# Mutational analysis of a minibinder against the arginine repressor

A tryptophan on a β-strand, flanked by aliphatic side chains, marks this site on the gammaproteobacterial arginine repressor. The starting 65-residue minibinder meets it with two helices and adjoining loops. All structures and binding outcomes described here are computed predictions, not measurements.

Target sequence: MKEFDDYSTKEQKQLAICQRLITEKSYLSQEALRRDLQQHGFTGISQSTVSRLLKLLGAIKIRNTKGQKIYSVNPQSRPAPDAARSIAEMVVSVEHNSEFILIHTAAGYGRAVARILDYHALPEVLGVIAGSSIVWVAPRVVQRTGLVHKQINYLFKMN

Starting binder sequence: SEFNYEGWTVKELIEEKALMYYHLKIILATDMPTEEQKKELKDNILEQVAVIEEYLPIQIKKENS

Mutations are always in the binder. Each design is made from, and compared with, the running best, initially the starting binder.

## 1. M20I, I26V and E47F

M20I, I26V and E47F are evaluated together, and the predicted effect on binding is strongly unfavorable. Beforehand, M20 and I26 in binder helix 1 rest against target I129 and W136, respectively, while E47 in helix 2 forms a salt bridge with target R111. The variant has no reliable pose, and no single mutation can be blamed.

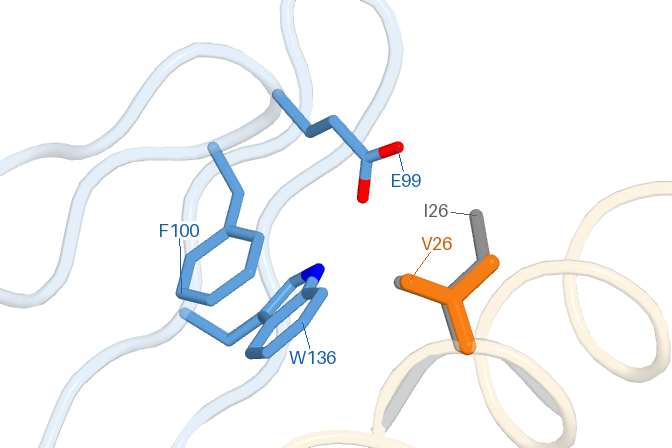
I26V is overlaid on the earlier pose, with the old side chain in gray, the new one in orange and target E99, F100 and W136 in blue. Only one of the repeated predictions is pictured each time, with dashes for its possible hydrogen bonds; a bond that most other predictions lack is treated as absent in the text.

## 2. L41F, I45N and Q48I

The modelled interaction between the target and the L41F/I45N/Q48I variant suffers greatly. In binder helix 2, L41 originally nestles among target I129, A130, I134 and W136, I45 contacts target I129, and Q48 grazes target V128 and I129. The variant cannot be placed with confidence. Crowding by phenylalanine and lost hydrophobic contact at position 45 are both plausible causes.

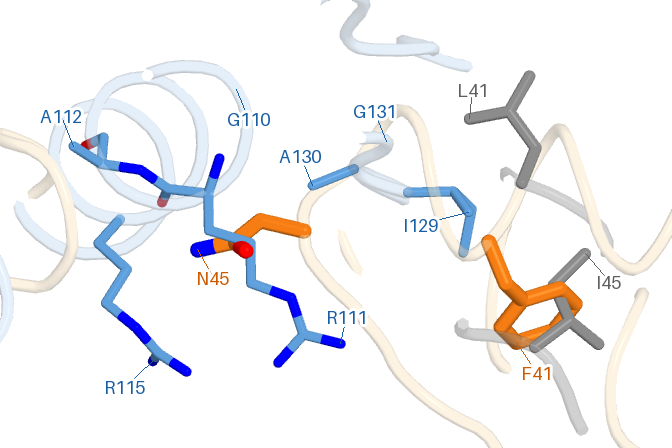
L41F and I45N are overlaid on the earlier pose near target R111, I129 and A130.

## 3. L41A

With L41A, the binder is expected to fall far below the running best. Alanine removes most of the side chain that meets target I129, A130, I134 and W136, and no dependable binding mode emerges. This single mutation suggests that the leucine is a hydrophobic anchor.

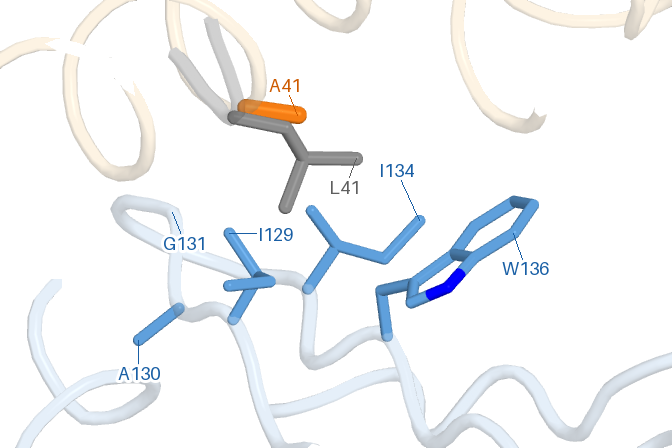
L41A is overlaid on the earlier pose beside target I129, I134 and W136.

## 4. L19E, I26W and T30I

Variant L19E/I26W/T30I has much lower predicted affinity than the running best. Binder L19 originally touches target L126, I26 touches target W136, and the loop residue T30 touches target F100 and W136. The new arrangement is unresolved. Either a charge against leucine or extra bulk beside the aromatic rings could be responsible.

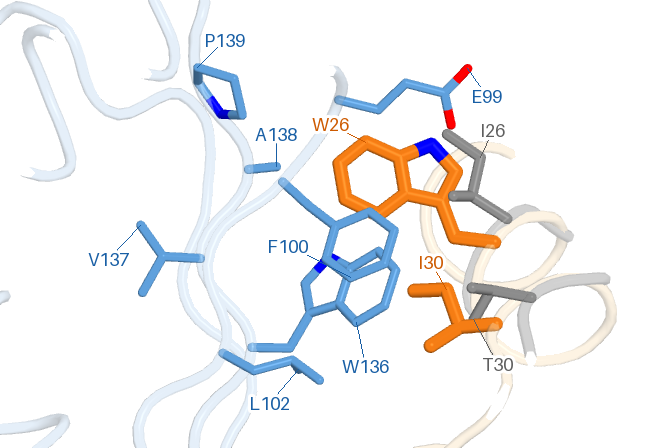
I26W and T30I are overlaid on the earlier pose near target F100, L102 and W136.

## 5. E47R

E47R is evaluated alone, and the computed effect is unfavorable. The salt bridge to target R111 disappears, and the new arginine finds no stable partner. The binder shifts, its M32 reaching target H96 while its E40 loses packing against target S132. The lost charge pairing probably contributes to the decline.

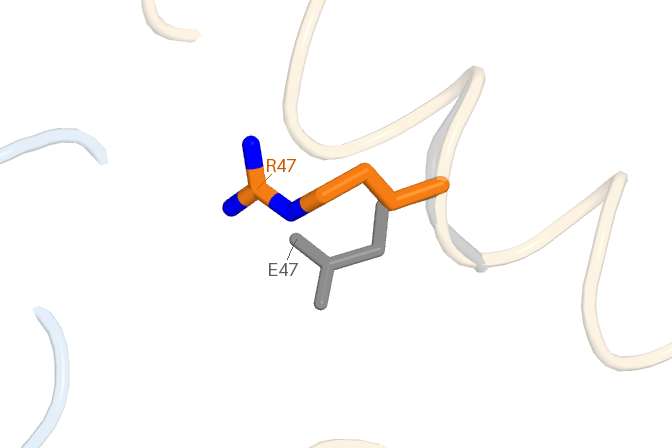
E47R is shown with the old binder overlaid on the new pose and no target residue close enough to draw.

## 6. T30I, E40S and I45Y

The predicted interaction with the T30I/E40S/I45Y variant suffers severely. In the running best, binder T30 lies against target F100 and W136, E40 hydrogen-bonds to the backbone of target S132, and I45 meets target I129. Serine may be too short to keep that bond, or tyrosine too large to fit, but the variant yields no trustworthy pose to distinguish these possibilities.

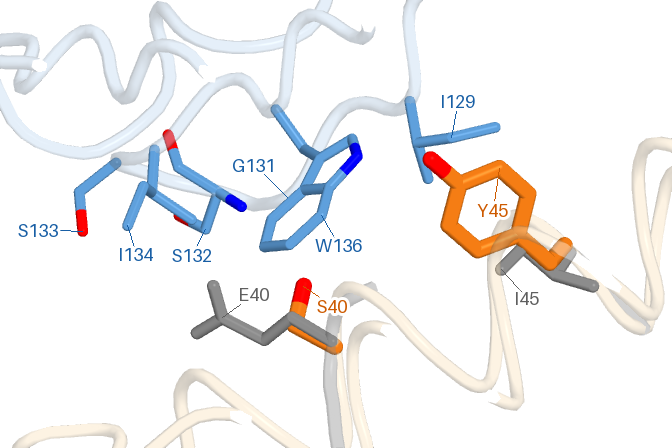
E40S and I45Y are overlaid on the earlier pose near target I129, S132 and W136.

## 7. L19F, Q37F and N44L

Carrying L19F, Q37F and N44L, the binder is expected to underperform the running best by a wide margin. Binder L19 and Q37 originally contact target L126 and I134, respectively. Binder N44 sits against target I129 and A130 and hydrogen-bonds to the latter's backbone, which a leucine side chain cannot do. Placement of the variant is uncertain, and the added rings could also contribute.

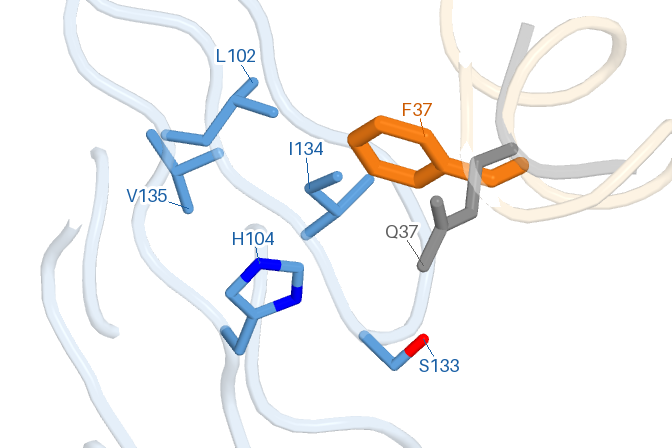
Q37F is overlaid on the earlier pose near target L102, H104 and I134.

## 8. E2K

Variant E2K has much lower computed affinity than the running best. The glutamate, in the binder's N-terminal loop, forms salt bridges with target R111 and R115. Lysine instead brings a positive charge near target R111, and the pose moves. Exchanging attraction for repulsion likely explains the result.

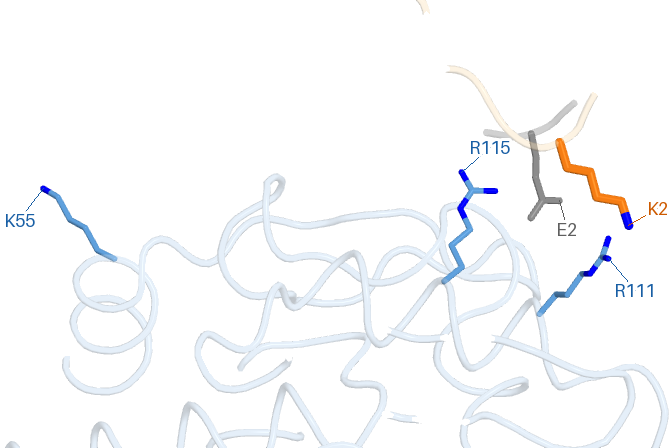
E2K is shown with target K55, R111 and R115.

## 9. H23Y

H23Y is assessed for its effect on binding, and the prediction is favorable. In binder helix 1, histidine contacts target L126 and I129, whereas tyrosine also reaches target W136 and A138. The larger ring appears to cover this hydrophobic surface more completely. Elsewhere, binder M32 gains contact with target H96, and binder T30 parts from target W136. H23Y is carried forward.

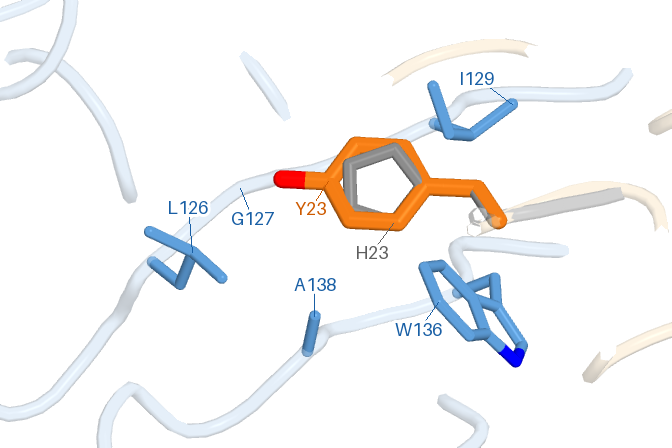
H23Y is shown with target L126, I129, W136 and A138, the old binder overlaid on the new pose.

## 10. Q48R

The modelled strength of the interaction is essentially unaffected by Q48R. Glutamine only brushes target I129, while arginine lies against it and hydrogen-bonds to the backbone of target V128 in a shifted pose. These added contacts bring no clear advantage, and the mutation is not retained.

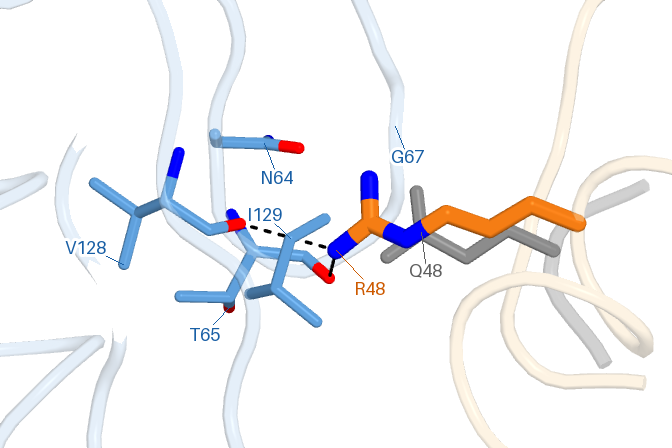
Q48R is shown with target T65, V128 and I129.

## 11. T30S

With T30S, the binder is predicted to outbind the running best. Serine keeps the hydroxyl but drops a methyl group in the loop between the helices. Both residues touch target F100, so the contacts do not explain the gain. T30S joins H23Y in the running best.

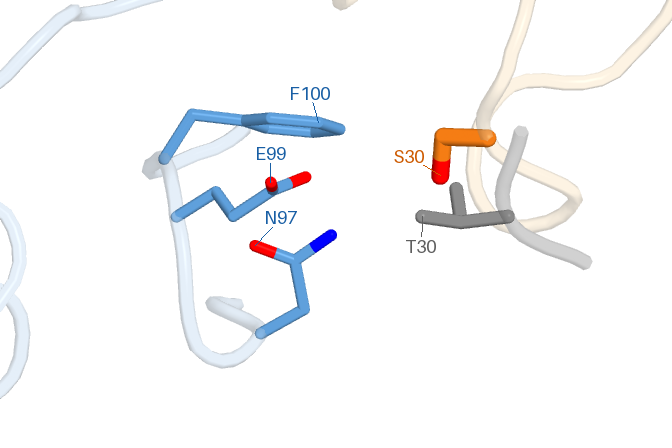
T30S is shown with target N97, E99 and F100.

## 12. Y23E

Variant Y23E has far lower predicted affinity than the running best. The ring spanning target L126, I129, W136 and A138 gives way to a carboxylate, and no convincing pose remains. Together with H23Y, this suggests that the surface favors a large, uncharged aromatic group.

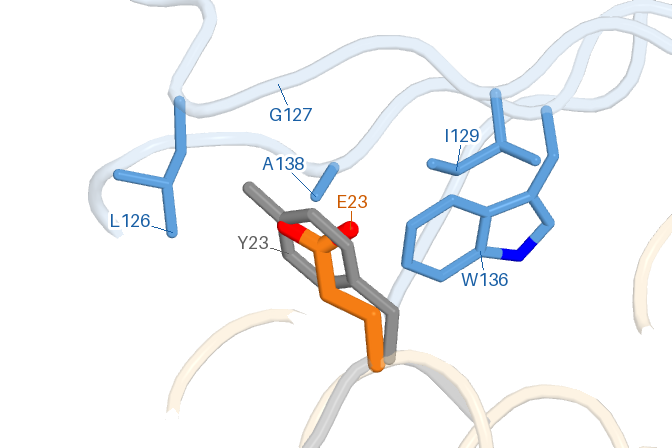
Y23E is overlaid on the earlier pose beside target L126, I129, W136 and A138.

## 13. I45K

I45K is evaluated, and the computed effect is strongly unfavorable. Isoleucine offers target I129 a nonpolar partner, whereas the lysine variant cannot be reliably positioned. Burying a charge is probably costly here. The earlier combinations containing I45N and I45Y are consistent with an aliphatic preference, although they do not isolate it.

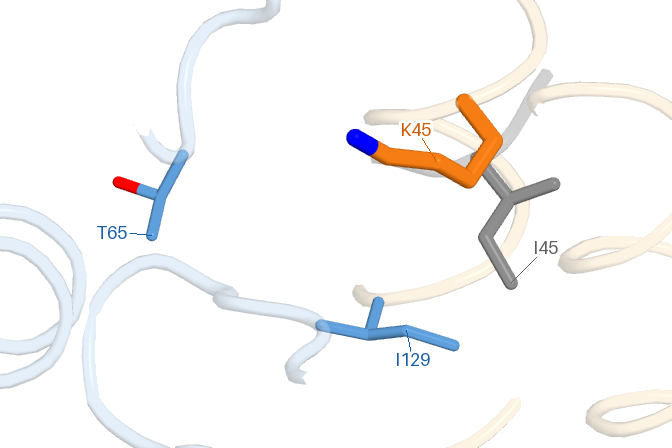
I45K is shown with target T65 and I129.

## 14. I27M

The predicted interaction between the target and the I27M variant suffers greatly. Either side chain reaches target W136 from binder helix 1, but the neighboring I26 loses a contact that it makes with target F100 in the running best. Branched isoleucine may support the local packing better than flexible methionine, though the contact change is small for so large an effect.

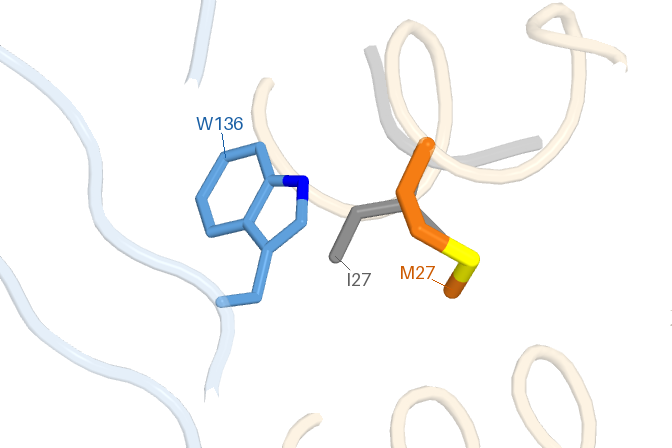
I27M is shown with target W136.

## 15. L41H

With L41H, the binder is expected to trail far behind the running best. Leucine sits among target I129, I134 and W136, and the histidine variant has no well-defined pose. A polar, flat ring presumably fits poorly. Alongside L41A and the combination containing L41F, this points to a need for both hydrophobicity and leucine-like shape.

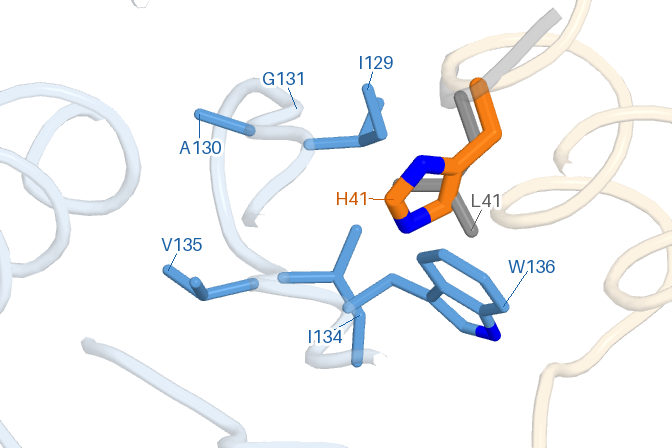
L41H is overlaid on the earlier pose beside target I129, I134 and W136.

## 16. Y5F, E12W and A50S

Variant Y5F/E12W/A50S has higher predicted affinity than the running best. These positions, in the binder's N-terminal loop, helix 1 and helix 2, respectively, make no persistent target contact before or after mutation. The pose nevertheless shifts, and binder Y23 gains hydrogen bonds to the backbone of target L126 and G127. The benefit may therefore be indirect, and it cannot be assigned to one mutation. All three are retained.

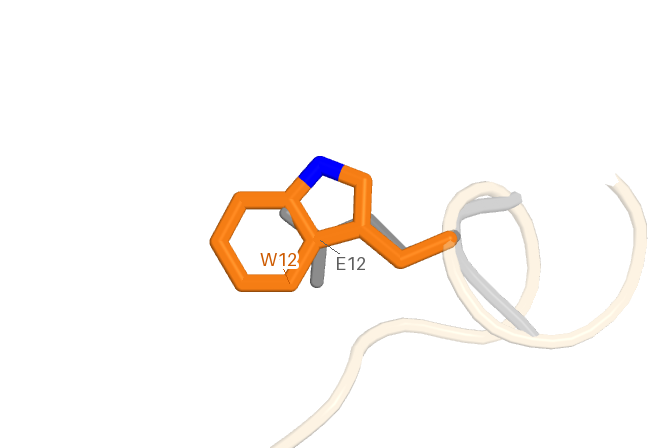
E12W is shown with the old binder overlaid on the new pose and no target residue near enough to draw.

## Final design and target preferences

Design 16 is the overall best, combining Y5F, E12W, H23Y, T30S and A50S. It is predicted to bind far better than the starting binder, with a confidently modelled interface.

Final binder sequence: SEFNFEGWTVKWLIEEKALMYYYLKIILASDMPTEEQKKELKDNILEQVSVIEEYLPIQIKKENS

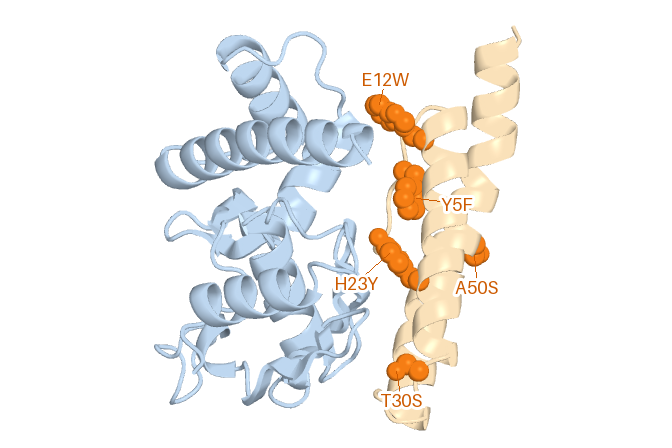
The final complex is shown with the target in pale blue, the binder in pale orange and side chains that differ from the start as orange spheres.

The predictions favor close hydrophobic coverage of the strands around target I129 and W136. Single mutations support tyrosine at binder position 23, where it both packs and bonds to the target backbone, leucine at 41, and isoleucine at 27 and 45. Binder L19, M20, I26, M32 and P33 extend this surface, while E40 and N44 hydrogen-bond to the backbone of target S132 and A130, although none of these is tested alone.

At the periphery, the predictions favor serine over threonine at binder position 30, beside target F100, and acidic residues at 2 and 47, although only E2 keeps its salt bridge to target R111 in the final model. They disfavor positive charge at those two positions, charged or polar replacements in the aliphatic core, a carboxylate at 23, truncation at 41, and even the seemingly conservative methionine at 27.